# Sequential Substitution of a Nanobody Against a Streptomyces Helix-Turn-Helix Regulator

The target was a helix-turn-helix transcriptional regulator from *Streptomyces*, possibly a single domain of it.

Target sequence: MRTRPSPPPGLIYIGDTASGPGIASRLGITPGTVRKWRMKGRGPQTFKVGGRVVAREHAVAEYIAAQERA

Starting nanobody, numbered sequentially along the chain: EVQLVESGGGLVQAGGSLRLSCAASGSTFRFNVKRWYRQAPGKQRELVASIFKNDMTEYVDSVKGRFTISRDNAENTLYLQMNSLKPEDTAVYYCWDNRGGDTLTFYWGQGTQVTVSS

Here is the predicted structure of the unmutated complex.
């Protein structure tokens, strides 16, 4: 079953896809919260590819780990 | 406020097994992702394993096939079964949680020491 296109290799979208959990699920929050974080300049590093917001797969885990060091 | 308490660490010989537990309290919303991290002396904290709300799991390559993350939602407890332990697994292990919904708060336990002797 396919509900939306998969992101480019090594990248994840804000929401879940058939290829796995997205940014929001990996943070344990909602997609709306991820978007609010982006607007406030918070959260894991994100950028746009083809008009869609993406992050690297490991960026969420690294973001969480970096919070402990701060 | 969420409180996380890890247990099950200790000293074990290489090739041995340990089962870590993380008991959580203070939250009624428990379907979010749960994680174990570890930090070896002098190194950065690294992700070890994740379990997502749909029970998909992910592992760092160095522990695949040896470690299993699981949870018991009725007991609000997260587990890490560690088999075939190696000296390089020596670290303080931390469970990680967050409040569900729109919170920006992450919670860490105080950690449990795992020491694997050769």
């Amino acid at each position: 079953m396919r509900t939306r296109p998969s992101p480019p290799p090594g990248l994840i979208y804000i929401g879940d896809t058939a290829s796995g959990p997205g940014i929001a699920s990996r943070l344990g929050i909602t997609p709306g919260t991820v978007r609010k974080w982006r607007m406030k300049g918070r959260g894991p590093q994100t950028f746009k590819v083809g008009g869609r917001v993406v992050a690297r797969e490991h960026a969420v885990a690294e973001y969480i780990a970096a919070q402990e060091r701060a | 406020e969420v409180q996380l308490v890890e247990s099950g660490g200790g000293l074990v010989q290489a090739g041995g097994s340990l089962r870590l537990s993380c008991a959580a309290s203070g939250s009624t919303f428990r379907f979010n992702v749960k994680r174990w991290y570890r930090q070896a002396p002098g190194k950065q904290r690294e992700l070890v394993a994740s379990i997502f709300k749909n029970d998909m799991t992910e592992y760092v390559d160095s522990v695949k096939g040896r470690f299993t993350i699981s949870r018991d939602n009725a007991e609000n407890t997260l587990y890490l079964q560690m088999n075939s332990l190696k000296p390089e697994d020596t670290a303080v292990y931390y469970c990680w949680d967050n409040r569900g919904g729109d919170t920006l708060t992450f919670y860490w336990g105080q950690g449990t020491q795992v020491t694997v002797s050769s």

Structures and outcomes alike were computed, not measured: the effect of each substitution was inferred from how a structure prediction model judged the resulting interface.

## 1. N98Y

The first mutant replaced N98, in CDR3 of the binder. The asparagine side chain had hydrogen-bonded to the backbone of target L27. The binder bearing N98Y was predicted to underperform the working design by a wide margin, and the substitution was dropped. The tyrosine had no reliably modelled position. Its much larger aromatic side chain was probably difficult to accommodate where the asparagine had sat.

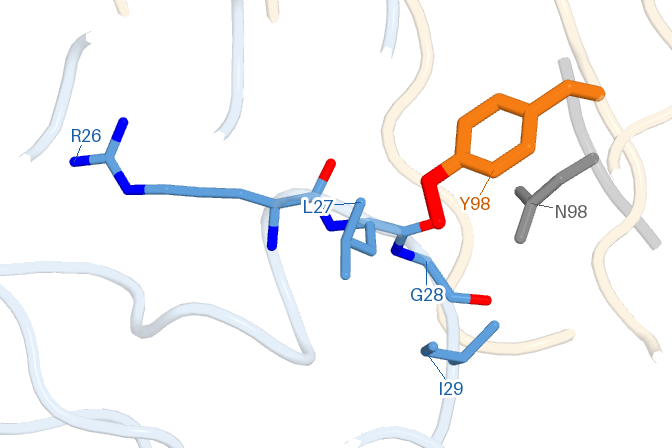
Close-up of N98Y near target residues R26, L27, G28 and I29, with the old side chain in gray, the new one in orange and the target in blue. Only one of the repeated predictions is pictured each time, with dashes for its possible hydrogen bonds; some don't hold up in repeat predictions, and the text doesn't count them.

## 2. F106D

F106, also in CDR3, had packed against I64 and Q67 of the target. The second mutant placed an aspartate there. Variant F106D was annotated as strongly affinity-lowering by the prediction, so F106 was retained. No trustworthy placement was obtained for the new side chain. The likely reason is that a small, charged group could not replace the apolar contact of a phenylalanine with I64.

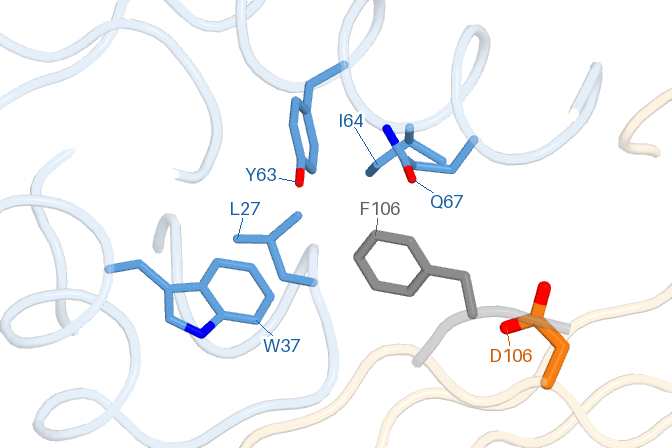
Close-up of F106D near target residues L27, W37, Y63, I64 and Q67.

## 3. F31I/N54T

This mutant combined F31I in CDR1 with N54T in CDR2. Neither original side chain had held a steady contact with the target. Predicted affinity for the target after F31I/N54T was greatly improved, and both substitutions entered the working design. The new residues did not touch the target either. Elsewhere, binder R35 now packed against target I64, and binder W108 against R69. The effect may therefore have been indirect, and the two substitutions cannot be credited separately.

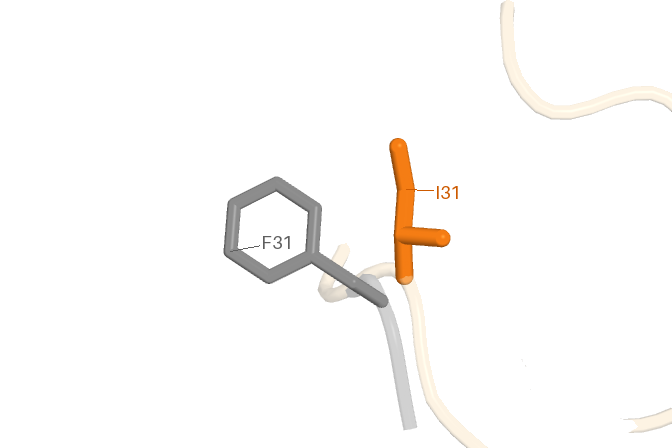
Close-up of F31I, with no target residue close enough to be drawn.

## 4. F52Y

F52, in CDR2, packed against target residues P21, S25 and R26. The substitution to tyrosine kept the aromatic ring and added a hydroxyl group. The binder bearing F52Y was predicted to underperform the working design, which was left unchanged. The tyrosine packed against the same three target residues, so the contacts do not explain the loss.

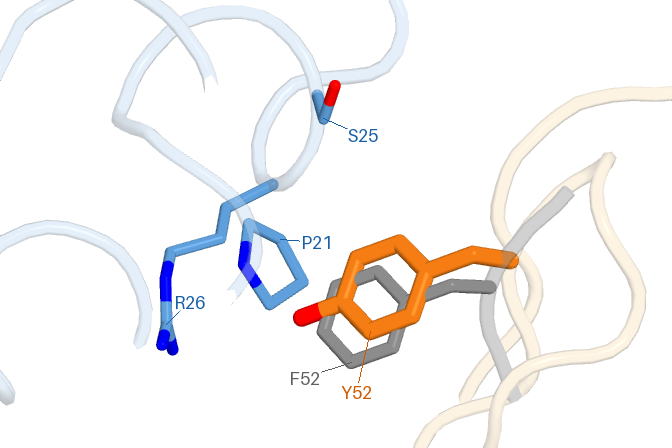
Close-up of F52Y near target residues P21, S25 and R26.

## 5. F52A

The same CDR2 position was next reduced to alanine, which removed the ring that had packed against P21, S25 and R26 of the target. Variant F52A was annotated as strongly affinity-lowering in the model's judgement, and F52 stayed. The alanine could not be placed with confidence. Its side chain was probably too small to replace the lost packing.

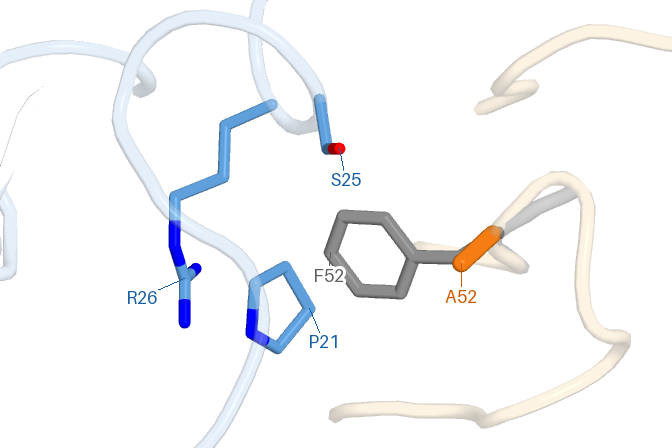
Close-up of F52A, laid onto the earlier design's pose, near target residues P21, S25 and R26.

## 6. G101S

G101, in CDR3, made only marginal contact with G28, I29, T30 and T33 of the target. Serine added a small polar side chain. Predicted affinity for the target after G101S was greatly reduced, and the glycine was kept. Serine retained only a slight contact with T33. Binder N32 lost its packing and hydrogen bond at target G28, and binder R35 lost its packing against I64. Even a small side chain at this position may have disturbed the neighbouring contacts.

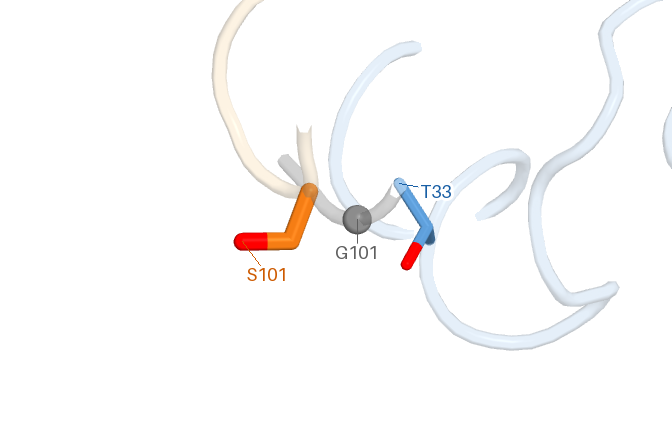
Close-up of G101S near target residue T33, with the old binder laid onto the new pose.

## 7. F52Q

Glutamine was then tested at position 52 of CDR2, where the phenylalanine still packed against target P21, S25 and R26. The binder bearing F52Q was predicted to fall far short of the working design, which therefore kept its phenylalanine. The glutamine had no dependable modelled position. It is longer than alanine but polar and without a ring, which suggests that length alone could not substitute for aromatic packing.

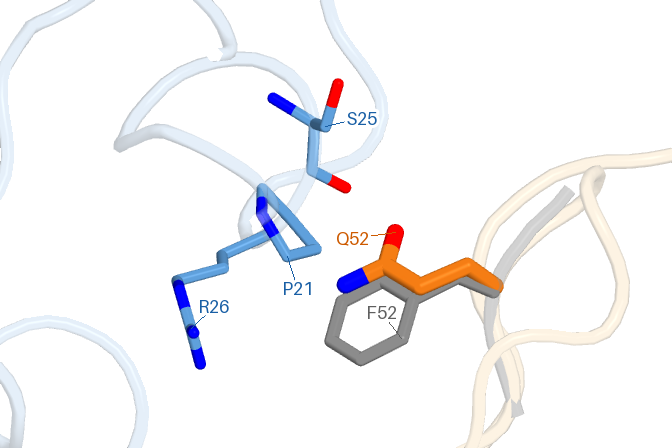
Close-up of F52Q, laid onto the earlier design's pose, near target residues P21, S25 and R26.

## 8. L104T/F106S

Two CDR3 residues were exchanged together. L104 had packed against L27, W37 and R42 of the target, and F106 against Y63, I64 and Q67. Variant L104T/F106S was annotated as strongly affinity-lowering by computation, and neither substitution was retained. T104 kept only W37, while S106 had no steady contact. The binder also shifted. Its Y37 gained packing and a hydrogen bond with target E68, but its N32 lost G28 and its R35 lost I64. Replacing two apolar side chains with smaller, polar ones probably weakened the packing, although their shares cannot be separated.

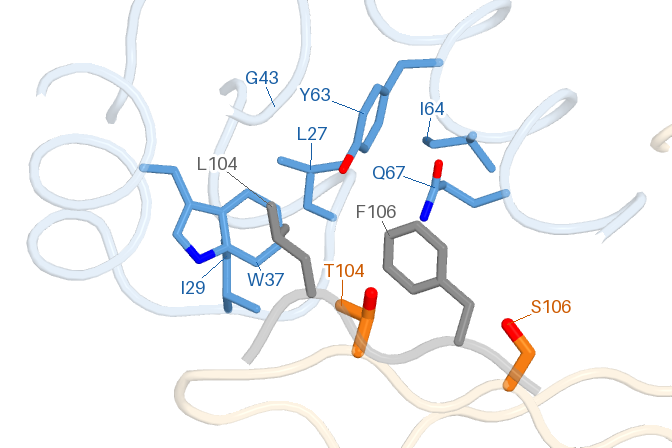
Close-up of L104T and F106S near target residues L27, I29, W37, G43, Y63, I64 and Q67.

## 9. N32Y/V33Q

Both substitutions fell in CDR1. The N32 side chain packed against target G28 and hydrogen-bonded to its backbone, while V33 lightly contacted S25, R26, L27 and G28. Predicted affinity for the target after N32Y/V33Q was greatly reduced, and the original pair was kept. Neither new residue was modelled with confidence. Both side chains were larger than those they replaced, and crowding is a plausible cause, but the pair does not show which one mattered.

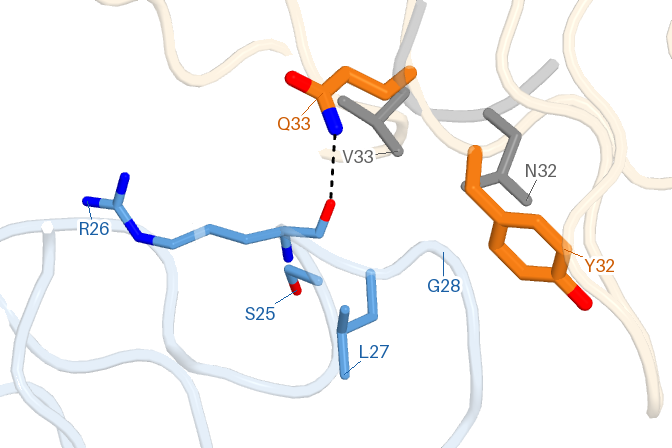
Close-up of N32Y and V33Q near target residues S25, R26, L27 and G28.

## 10. L104Y

Position 104 of CDR3 was now changed alone, from the leucine that packed against target L27, W37 and R42 to a tyrosine. The binder bearing L104Y was predicted to underperform the working design, and L104 was retained. The tyrosine kept L27 and W37, packed against Q67 and hydrogen-bonded to E68. The pose shifted, however, and binder N32 lost its hydrogen bond to the backbone of G28, while R35 lost I64. The larger side chain may have gained its new contacts at the expense of these.

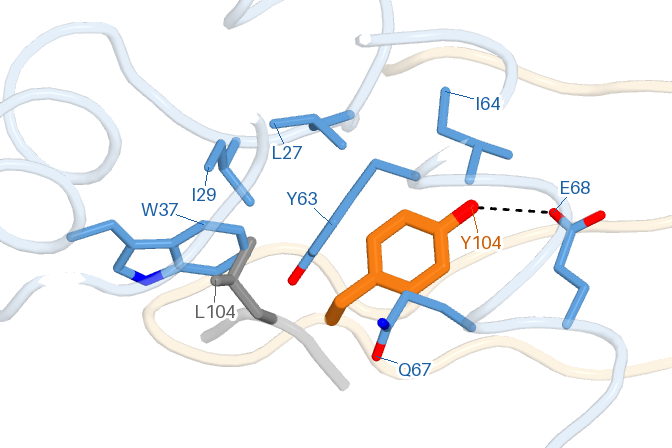
Close-up of L104Y near target residues L27, I29, W37, Y63, I64, Q67 and E68.

## 11. N32S/L104D

This mutant joined N32S in CDR1 to L104D in CDR3. N32 had contacted target G28 by packing and a hydrogen bond to its backbone, and L104 had packed against L27, W37 and R42. Variant N32S/L104D was annotated as affinity-lowering in the prediction, and the working design stood. S32 retained only a faint contact with G28, although binder R30 now hydrogen-bonded to that residue's backbone. D104 packed against W37 and hydrogen-bonded to Y63. A charged residue probably replaced the apolar leucine poorly, but the contribution of N32S remains unresolved.

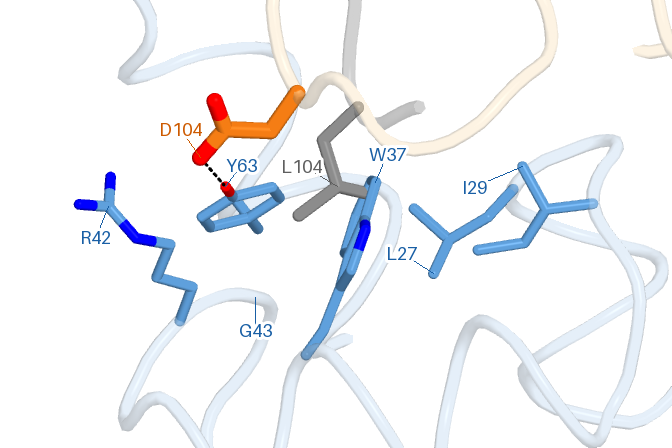
Close-up of L104D near target residues L27, I29, W37, R42, G43 and Y63.

## 12. V33N

V33 of CDR1, in light contact with S25, R26, L27 and G28 of the target, was replaced alone by asparagine. Predicted affinity for the target after V33N was reduced, and the valine was kept. The asparagine side chain hydrogen-bonded to the backbone of S25 and R26. In the shifted pose, however, binder N32 lost G28, R35 lost its hydrogen bond to the backbone of R26, and E58 came close to the like-charged E57. The new polar contacts apparently did not offset these changes.

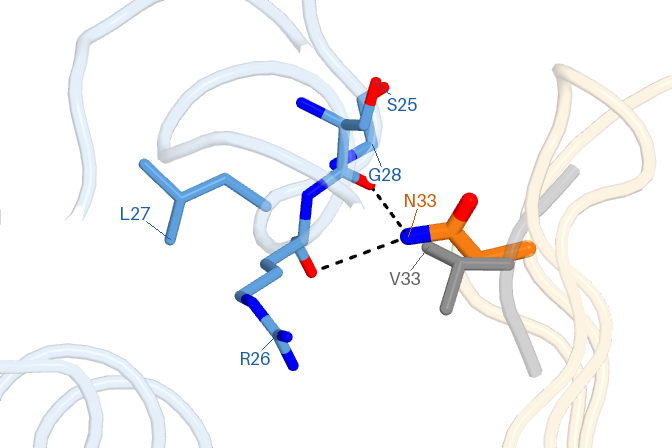
Close-up of V33N near target residues S25, R26, L27 and G28.

## 13. V33L/G100Y

V33L in CDR1 was combined with G100Y in CDR3. The valine lightly contacted target S25, R26, L27 and G28, and the glycine lightly contacted G28 and I29. The binder bearing V33L/G100Y was predicted to underperform the working design severely, and both substitutions were discarded. Neither new side chain had a reliable position. Added bulk near G28 is a likely cause, but the two effects cannot be separated.

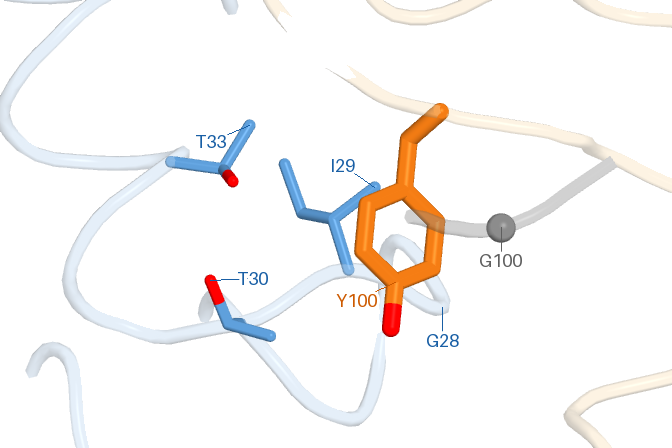
Close-up of G100Y, laid onto the earlier design's pose, near target residues G28, I29, T30 and T33.

## 14. N98L

Position 98 of CDR3 was revisited with leucine in place of the asparagine that hydrogen-bonded to the backbone of target L27. Variant N98L was annotated as affinity-enhancing by the model, and it became part of the working design. L98 packed against L27, and in the shifted pose binder M56 packed against D16 and G20. These gains accompanied the loss of hydrogen bonds from binder N32 and R35. An apolar side chain probably suited the apolar L27, without the bulk of the tyrosine tried earlier.

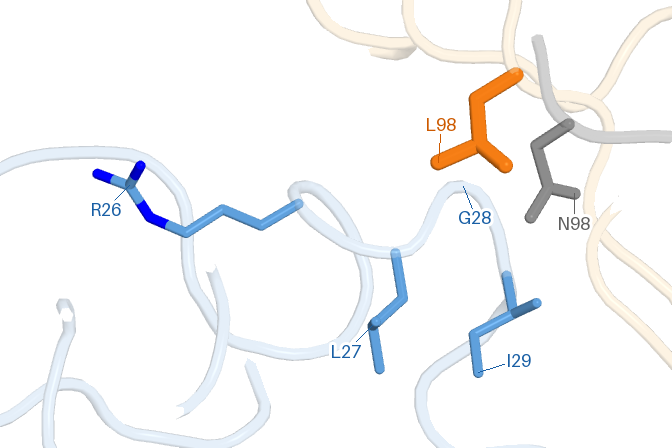
Close-up of N98L near target residues R26, L27, G28 and I29.

## 15. F52Y/T105R

F52Y returned in the new background, joined by T105R in CDR3. F52 now packed against P21 and R26 of the target, while T105 had no steady contact. Predicted affinity for the target after F52Y/T105R was essentially unchanged, and the working design was not replaced. Y52 packed against P21, S25 and R26, and R105 touched nothing steadily. The additional contact with S25 brought no evident benefit in this combination.

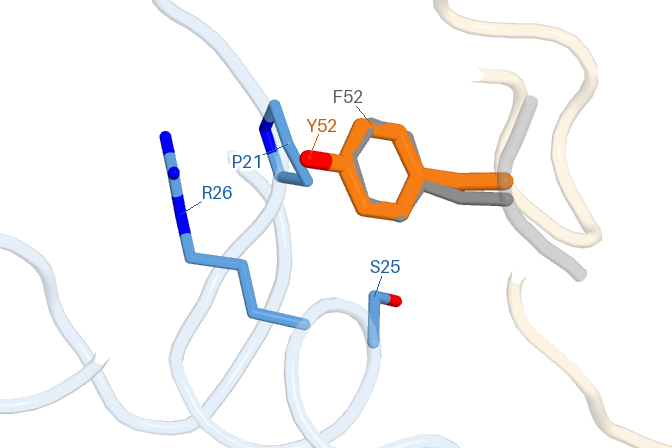
Close-up of F52Y near target residues P21, S25 and R26.

## 16. F29S/F52Y

F52Y was next paired with F29S in CDR1. F29 had no steady target contact, and F52 packed against target P21 and R26. The binder bearing F29S/F52Y was predicted to outperform the working design, and both substitutions were adopted. S29 remained out of contact, whereas Y52 packed against P21, S25 and R26. Binder N32 regained its hydrogen bond to the backbone of G28, and E58 packed against P21. The contacts do not show how the two substitutions shared the gain.

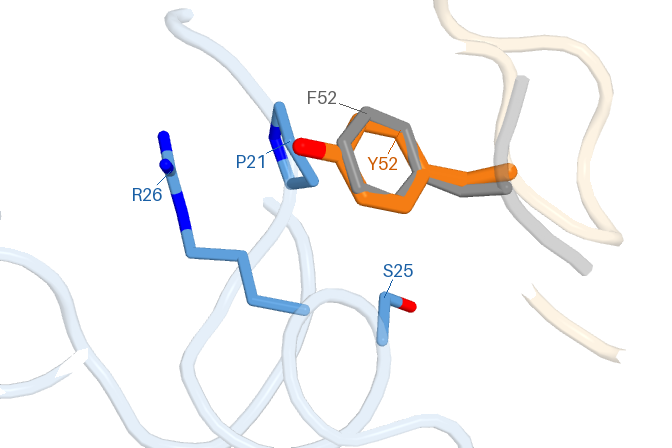
Close-up of F52Y near target residues P21, S25 and R26.

## The final design

The last working design was also the best overall, and was predicted to be far better than the starting nanobody. It carried F29S, F31I, F52Y, N54T and N98L.

Final sequence: EVQLVESGGGLVQAGGSLRLSCAASGSTSRINVKRWYRQAPGKQRELVASIYKTDMTEYVDSVKGRFTISRDNAENTLYLQMNSLKPEDTAVYYCWDLRGGDTLTFYWGQGTQVTVSS

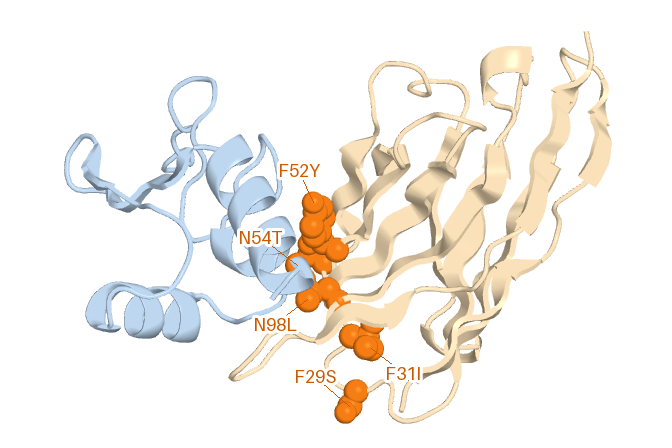
The whole final complex, with the target in pale blue, the binder in pale orange and the side chains that differ from the start as orange spheres.

## What this target wants from a binder

The predictions favored an aromatic side chain at position 52, against target P21, S25 and R26. Alanine and glutamine both fared far worse, while the choice between phenylalanine and tyrosine depended on the background. At position 98 they favored a medium-sized apolar residue against L27: leucine surpassed asparagine, and tyrosine failed.

Leucine at 104, packing against W37, was favored over every alternative tried, although only tyrosine was tested there alone. Phenylalanine at 106 served the surface of I64, Q67 and E68, where aspartate was strongly disfavored and serine failed only in company with L104T. In the final model, W96 and W108 also met this region, W96 through I64 and E68 and W108 through E68, while E58 formed a salt bridge with R26. None of these three was varied.

Near G28, the predictions favored restraint: glycine at 101, valine at 33 and, less certainly, asparagine at 32 and glycine at 100, since those two were changed only in pairs. Substitutions at 29, 31 and 54 accompanied gains without touching the target, so their individual value remains open. Overall, the predictions advise against charge or lost bulk in the apolar contacts, and against added side chains where the loops pass close to G28.